Designing an antibody Fv against a transthyretin-like protein

The target is a transthyretin-like family protein from Spiruromorpha: MRKQSFEIHGQFMCGEKPLHRAAIELWDDERSLLKSIIYILMQRRGPNDAYLARTNTNEYGEFTINATYQSETKVNPYIYVYHRCDADELPISKSRPKFKLWRTFVVKIPEKYVYDGDQALQQFDLGVYNLQFQFAVNFFFLSNNVKLI

The starting Fv, with heavy (H:) and light (L:) chains each numbered sequentially, is: VH: DVQLQESGPSLVKPSQTLSLTCSVTGDSITSDSWSWIRKFPGNRLEYMGYVFSRSRTKYNPSLKSRISITRDTSKNQYYLDLNSVTTEDTATYYCANEDKGYWGQGTLVTVSA VL: DIVLTQSPATLSVTPGNSVSLSCRASQSIEEYLHWYQQKSHESPRLLIKYADELESGIPSRFRGRGRGTRFRLSINSVETEDFGMYFCQQAYGLTRTFGGGTKLEIK

The two are predicted to dock like this:
């Protein structure tokens, strides 16, 4: 059993304003390499992935998330992000009006930021991202949860 | 229970540096944003800046050349340094975690010759 | 800079009556407005986040509403403990700003 640790930092903006209350989930992907690539290209988490941690961006759009995970194999961590930057422009379901669409995407954690032991020696720092950017194919999550904590 | 307590001198001379300490108990300062806010005579509130994980900071642009916010996680404290003060810096200084709604009791600092 | 204008500057009310306090922003800040109460010799107390979300432990007689440039804080059936200063704060940008405050006082 190997203890493996990693820590991620980022700051999310929506244009020039900090993006409050974006949700960040930290997962481990234990699938084959081909399946991992397919789920990353589809901007989705896998059905059997291990849930590790969760946080939200603060009122400055900043977050820090970390985990220590024991596995017999090398971990393949990623973050699953969902948020509402420019989401008020999205359609509202007439039959389920309490539910709102959230924009989602996946970021893989580079292997060089995964450390043996119970301490991440260096953060993976995403830097500052304006989440108004668009993918060629965008993905959404429908939820009635106004706060994803 | 989480408590924030400001400490430092109550009187500072013009052109000197105002230095304050915020001592935090009941929560760790390692991963949250921890800020300084001041209230001038006449009830005007001004946001000064914050420190975040790994000593990342953001400052109010009006103070950027004069302000420094630092922290010491081993003591669970964070600090305000405001350089080149004038009488216009006379105010009650608060440390705060605005996201969680924690505020210190405030400390009045008077800048006077 | 985003300027917040609070009105009235002073509001006199008899306990038991209801009041409404105004905050106007110089540009749209969407829902990113918070309300604070500050009594004499106390630190500010967060009442409402994001225009209308009541903070835990705050009495339900406090209600916020608004979006864009016009916001209101309502106090239904004012109690003697409610007298003091009320400030709005915008959190739309990275640098937060406060309104000038409204003093709620006993009539």
């Amino acid at each position: 059993m190997r203890k493996q640790s990693f820590e991620i930092h980022g700051q999310f903006m929506c244009g020039e304003k900090p993006l409050h209350r974006a949700a960040i989930e930290l997962w481990d992907d234990e699938r084959s390499l081909l399946k991992s690539i397919i789920y990353i290209l589809m901007q989705r988490r896998g059905p059997n992935d291990a849930y590790l941690a969760r946080t939200n961006t603060n009122e400055y759009g900043e977050f820090t998330i970390n985990a220590t995970y024991q596995s017999e194999t090398k971990v393949n961590p990623y973050i699953y992000v969902y948020h509402r930057c420019d989401a008020d422009e999205l359609p509202i379901s007439k039959s389920r009006p309490k539910f709102k669409l959230w924009r989602t995407f996946v970021v893989k954690i580079p292997e060089k930021y995964v450390y043996d032991g119970d301490q991440a020696l260096q953060q993976f720092d995403l830097g500052v991202y304006n989440l108004q950017f668009q993918f060629a194919v965008n993905f959404f999550f429908l939820s009635n949860n106004v706060k994803l904590i | 229970d989480v408590q924030l307590q400001e400490s430092g001198p109550s009187l500072v001379k013009p052109s000197q540096t105002l230095s304050l300490t915020c001592s935090v108990t009941g929560d760790s300062i390692t991963s949250d944003s921890w800020s300084w806010i001041r209230k001038f005579p006449g009830n005007r509130l001004e946001y000064m800046g914050y420190v975040f994980s790994r000593s990342r900071t953001k400052y109010n642009p009006s103070l950027k050349s004069r302000i420094s916010i630092t922290r010491d996680t081993s003591k669970n404290q964070y600090y305000l340094d405001l350089n080149s003060v004038t009488t216009e810096d006379t105010a009650t200084y608060y440390c705060a975690n605005e996201d969680k709604g924690y505020w210190g009791q405030g400390t009045l600092v008077t800048v006077s010759a | 800079d985003i300027v917040l204008t609070q009105s009235p500057a002073t509001l006199s009310v008899t306990p038991g009556n209801s009041v409404s306090l105004s905050c106007r922003a110089s540009q749209s800040i969407e829902e990113y407005l918070h309300w604070y109460q500050q009594k004499s010799h106390e630190s500010p107390r967060l009442l409402i986040k994001y225009a209308d979300e009541l903070e835990s432990g705050i009495p339900s007689r406090f209600r916020g509403r608004g979006r864009g440039t016009r916001f209101r804080l309502s106090i239904n059936s004012v109690e003697t403990e409610d007298f003091g200063m009320y400030f709005c704060q915008q959190a739309y940008g990275l640098t937060r700003t406060f309104g000038g405050g409204t003093k709620l006082e006993i009539k």

All structures and outcomes here come from computational prediction, not from an assay.

Q: Is the variant with H:S35->D, H:D99->Q and L:G93->R worth pursuing for binding?

A: Yes, it is predicted to bind better, and it becomes the parent sequence. In CDR-H3, H:Q99 removes a negative charge beside target E59, keeps the hydrogen bond to its backbone and extends the packing to target N58 and Y60. H:D35 hydrogen-bonds to target Y60, which serine only grazes, and L:R93 adds a salt bridge to target E16. Better charge matching plausibly helps, though no substitution can take the credit alone.

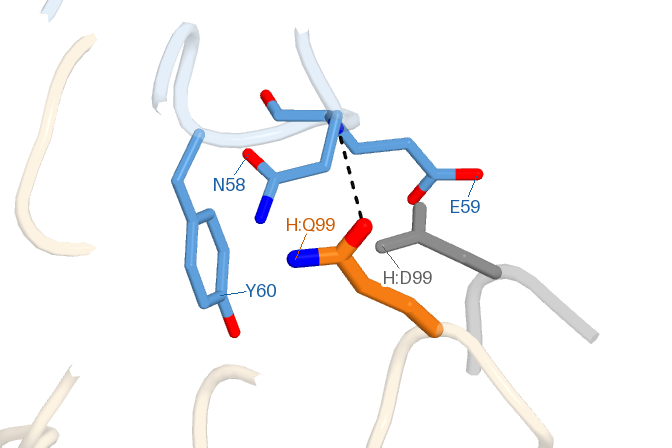
H:D99->Q beside target N58, E59 and Y60, with the old side chain gray, the new one orange and target residues blue. Throughout, dashed lines are the polar contacts of just the one model drawn; the description keeps to bonds found in a majority of the models.

Q: Do H:S33->R, H:D35->F and H:F52->R build on what the parent sequence does well, or undermine it?

A: They undermine predicted binding severely. In the parent, H:S33 hydrogen-bonds to target N58 and H:D35 to target Y60, while H:F52 rests against target E62 and F63. The variant cannot be placed reliably, so its contacts are unknown. Bulky replacements in CDR-H1 may crowd the space around target Y60.

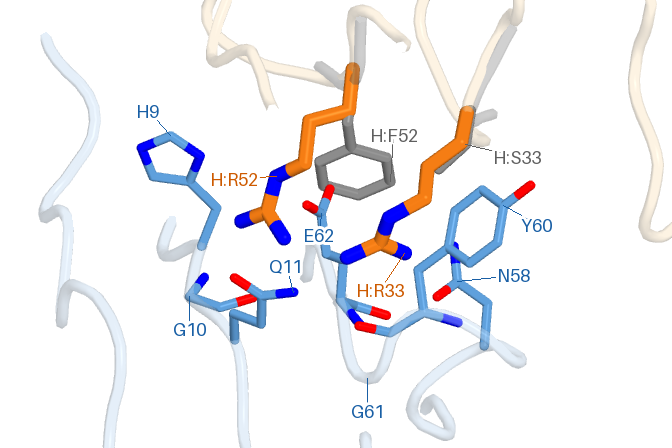
H:F52->R and H:S33->R laid onto the parent's pose, near target H9, N58, Y60 and E62.

Q: Does the variant with H:R56->S, H:Q99->D and L:L94->M show enhanced affinity over the parent sequence?

A: No, predicted affinity is greatly diminished, and no dependable binding arrangement emerges. The parent uses H:R56 for a salt bridge to target D125 and L:L94 for packing against target M13, P18 and Y60. Aspartate at H:99 may revive the repulsion with target E59, but its effect cannot be separated from the others.

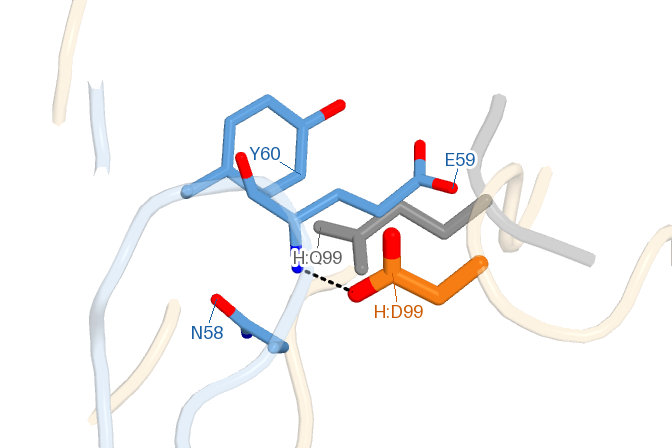
H:Q99->D with target N58, E59 and Y60.

Q: Good or bad for binding: H:S53->T?

A: Good, by prediction, and the substitution is carried forward. This CDR-H2 residue trades a hydrogen bond to T64, on a target strand, for packing against it. Nearby H:R56 gains a hydrogen bond to target Q123. Threonine adds a methyl group while retaining a hydroxyl, which probably gives a snugger fit.

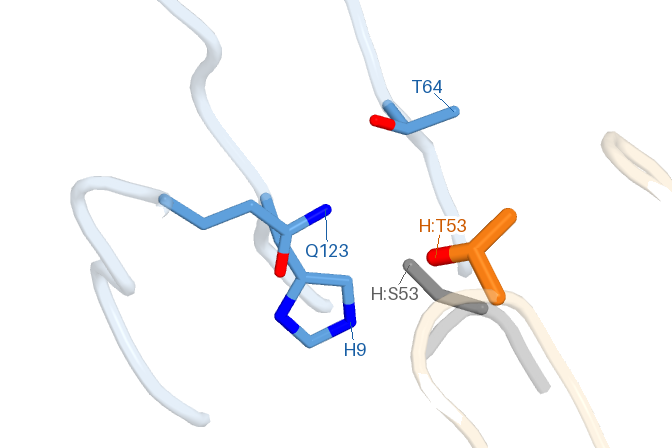
H:S53->T with target H9, T64 and Q123.

Q: Which binds more tightly, the parent sequence or the variant with H:S33->A, H:R54->H and L:Y50->W?

A: The variant is predicted to, and it becomes the new parent. H:A33 gives up a hydrogen bond to target N58 but stays against target Y60. H:H54 replaces a salt bridge to target E7 with hydrogen bonds to E7 and Q123. In CDR-L2, L:W50 exchanges a hydrogen bond to target H20 for packing against H20 and E59. H:T53 also switches to hydrogen bonding with target T64. The broader tryptophan ring and more compact histidine may suit these surfaces, although neither is tested alone.

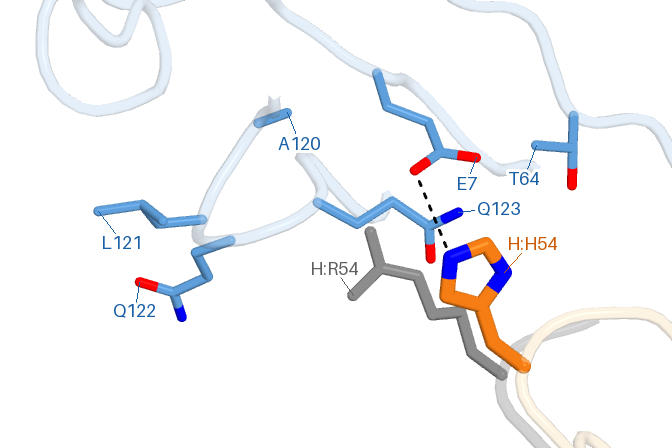
H:R54->H with target E7, T64 and A120 through Q123.

Q: What would you expect from applying H:R56->S, H:K58->H and L:D52->T?

A: Expect roughly unchanged binding, so the parent stays. H:S56 hydrogen-bonds to target E62 in place of arginine's contacts with target H9, Q123 and D125. H:H58 loses lysine's links to target Q11 and E62, and L:52 makes no lasting contact either way. The contacts do not explain why so much loss is tolerated, but the result suggests that H:R56->S alone does not account for its earlier variant's decline.

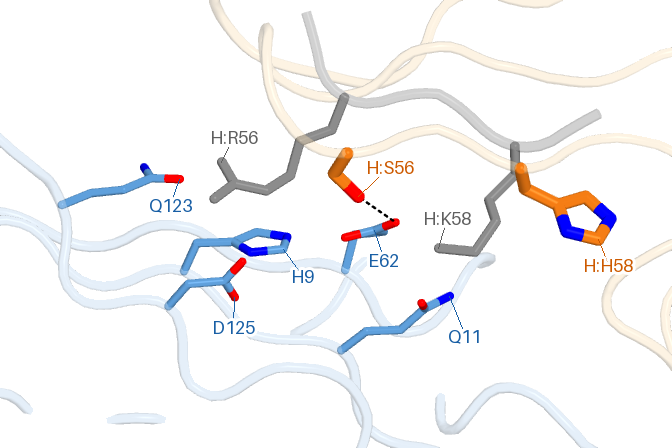
H:R56->S and H:K58->H with target H9, Q11, E62, Q123 and D125.

Q: Is the variant with H:Y50->L, L:Y92->L and L:R96->K worth pursuing?

A: No, it is predicted to bind far worse. H:L50 still touches target Y60 but loses tyrosine's hydrogen bonds to target Q11 and E62. L:L92 stays against target K17, and L:K96 keeps the salt bridge to target E59 while adding contact with Y60. The Fv shifts, and H:F52 comes away from target H9 and F63. Since the edited light-chain positions keep their partners, H:50 is the likeliest source of the loss.

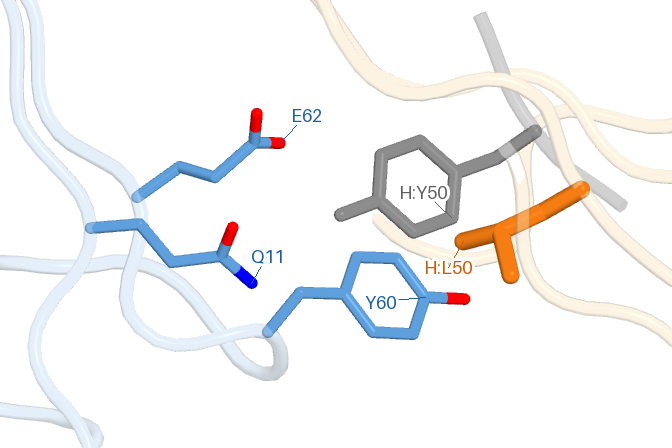
H:Y50->L with target Q11, Y60 and E62.

Q: Does H:E98->M build on the parent sequence's strengths, or undermine them?

A: It undermines them, with weaker predicted binding. Both side chains only brush the target from CDR-H3, so direct contacts explain little. Elsewhere, H:Y47 loses its hydrogen bond to target Y60 and H:R56 its bond to target Q123, while the light chain gains some contact. The glutamate may help hold the heavy-chain binding surface in shape.

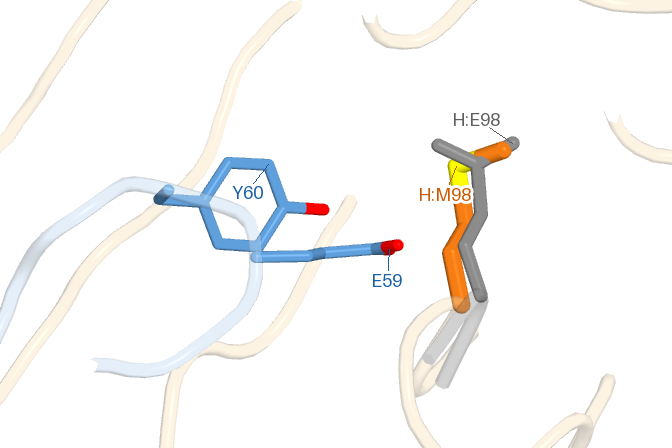
H:E98->M with target E59 and Y60.

Q: Do H:F52->D, H:H54->Y and L:E30->Y enhance affinity over the parent sequence?

A: No, computed affinity is sharply diminished, and the variant's placement is uncertain. The substitutions remove the ring lying against target H9, E62 and F63, the histidine bonding to target E7 and Q123, and the CDR-L1 charge paired with target K17. Aspartate at H:52 could also repel target E62. Any of these may contribute.

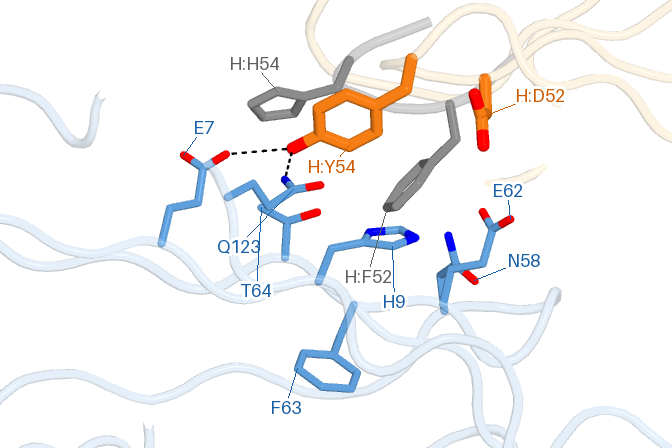
H:H54->Y and H:F52->D with target E7, H9, E62, F63 and Q123.

Q: Good or bad for binding: H:D35->S, H:Q99->S and L:Y92->A?

A: Bad, according to the prediction. H:S35 loses the hydrogen bond to target Y60, H:S99 scarcely reaches the target N58 to Y60 stretch that glutamine covers, and L:A92 only skims target K17, where tyrosine packs. These smaller side chains appear too short to fill the interface, and a new salt bridge from L:E53 to target R21 does not make up the difference.

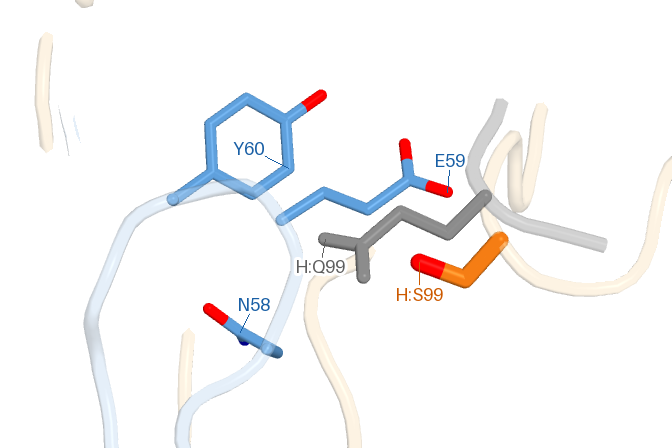
H:Q99->S with target N58, E59 and Y60.

Q: Compare the parent sequence with the H:K58->S, H:Q99->R and L:R93->N variant: which binds more tightly?

A: The parent does, as modelled. H:R99 still lies along target N58, E59 and Y60, but hydrogen-bonds to Y60 instead of the E59 backbone and forms no salt bridge. L:N93 reduces the salt bridge with target E16 to a hydrogen bond, and H:S58 lets go of target Q11 and E62. The causes are entangled, but a positive charge near target E59 evidently does not guarantee a gain.

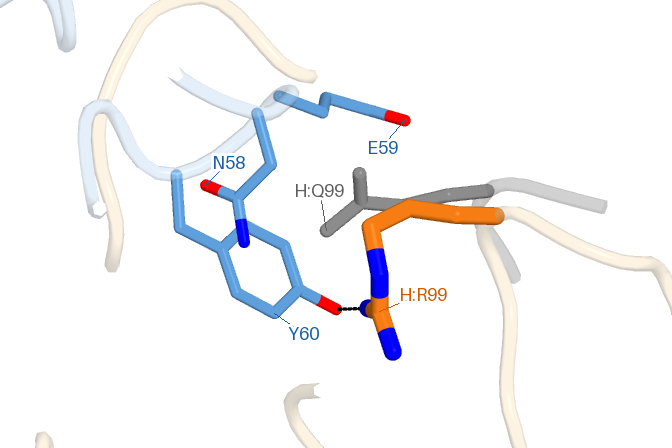
H:Q99->R with target N58, E59 and Y60.

Q: What would you expect from L:D52->T on its own?

A: Expect about the same binding, and the parent is retained. Neither aspartate nor threonine at this CDR-L2 position engages the target consistently, which probably explains why removing the charge matters so little.

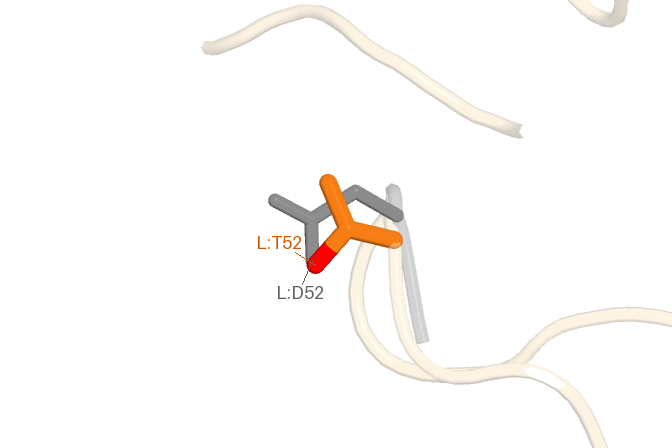
L:D52->T, with no target residue near enough to draw.

Q: Is the variant with H:Y50->W, L:Y92->F and L:R93->M worth pursuing?

A: No, its predicted binding is much worse. H:W50 preserves packing against target Y60 and E62 but lacks the hydrogen bonds to target Q11 and E62. L:F92 still meets target K17, while L:M93 touches target E16 without a salt bridge. Packing at these positions survives as polar pairing disappears, suggesting that hydrophobic bulk is a poor substitute here.

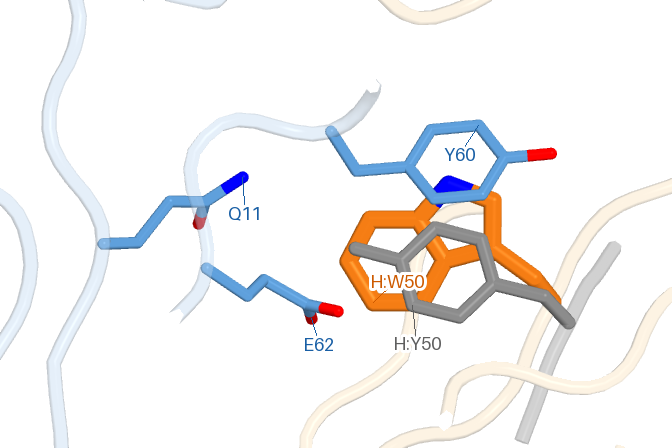
H:Y50->W with target Q11, Y60 and E62.

Q: Do H:Y50->K, H:R56->H and L:Q27->N build on the parent sequence, or undermine it?

A: They undermine it, with a large fall in predicted binding and no trustworthy model of the complex. L:Q27 has no stable target contact in the parent, and H:R56 can be replaced in another variant without evident cost. Suspicion therefore falls on H:50, where flexible lysine offers neither tyrosine's ring nor its hydroxyl, though this remains an inference.

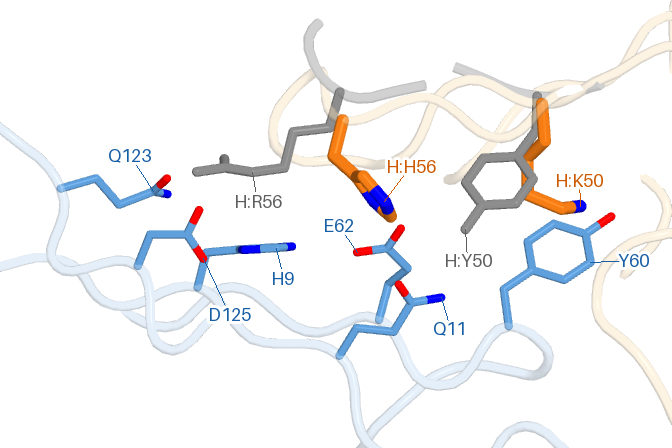
H:R56->H and H:Y50->K laid onto the parent's pose, near target H9, Q11, Y60, E62, Q123 and D125.

Q: Does the H:K58->H variant show enhanced affinity over the parent sequence?

A: No, predicted affinity is comparable, and the parent stays. Histidine loses lysine's hydrogen bond to target Q11 and salt bridge to target E62. Neighbouring H:R56 picks up those same interactions while releasing its hydrogen bond to target H9, so it may be compensating.

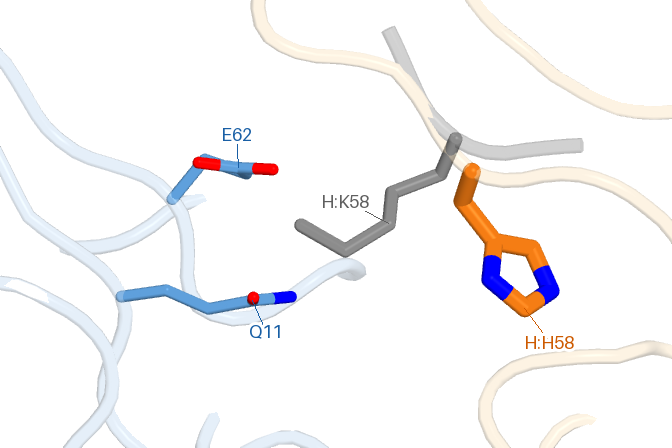
H:K58->H with target Q11 and E62.

The best design overall carries H:S33->A, H:S35->D, H:S53->T, H:R54->H, H:D99->Q, L:Y50->W and L:G93->R. Its interface is confidently modelled, and it is predicted to bind far better than the starting Fv.

Its sequence is: VH: DVQLQESGPSLVKPSQTLSLTCSVTGDSITSDAWDWIRKFPGNRLEYMGYVFTHSRTKYNPSLKSRISITRDTSKNQYYLDLNSVTTEDTATYYCANEQKGYWGQGTLVTVSA VL: DIVLTQSPATLSVTPGNSVSLSCRASQSIEEYLHWYQQKSHESPRLLIKWADELESGIPSRFRGRGRGTRFRLSINSVETEDFGMYFCQQAYRLTRTFGGGTKLEIK

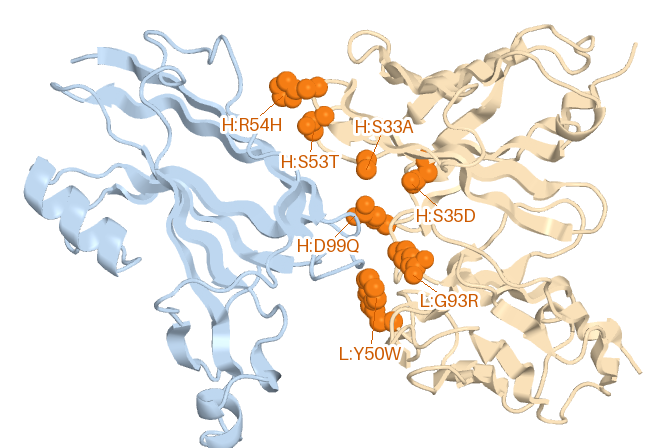
The final complex, with the target pale blue, the binder pale orange and side chains that differ from the start as orange spheres.

The predictions favor a binder that surrounds the target loop at E59 and Y60. Around target Y60, that means small H:A33 and nonpolar L:L94 for packing, with H:D35 and H:Y47 for hydrogen bonding. Target E59 suits positive L:K49 and L:R96, the broad ring of L:W50, and neutral H:Q99 reaching its backbone. On another loop, opposite charges pair L:R93 with target E16 and L:E30 with target K17.

Along the target's strands, the predictions favor a ring with a hydroxyl at H:Y50 for target Q11 and E62, an aromatic face at H:F52, threonine at H:53 for target T64, and hydrogen-bonding H:H54 for target E7. Histidine at H:58 and threonine at L:52 are tolerated.

They disfavor methionine in place of H:E98, along with variants that put an acid at H:99, enlarge H:33 and H:35, replace H:Y50 or H:F52, remove the charge at L:93, or shorten the side chains reaching the target's loops. Apart from H:53, H:58, H:98 and L:52, these preferences rest on grouped substitutions or modelled contacts, so each position's share remains uncertain.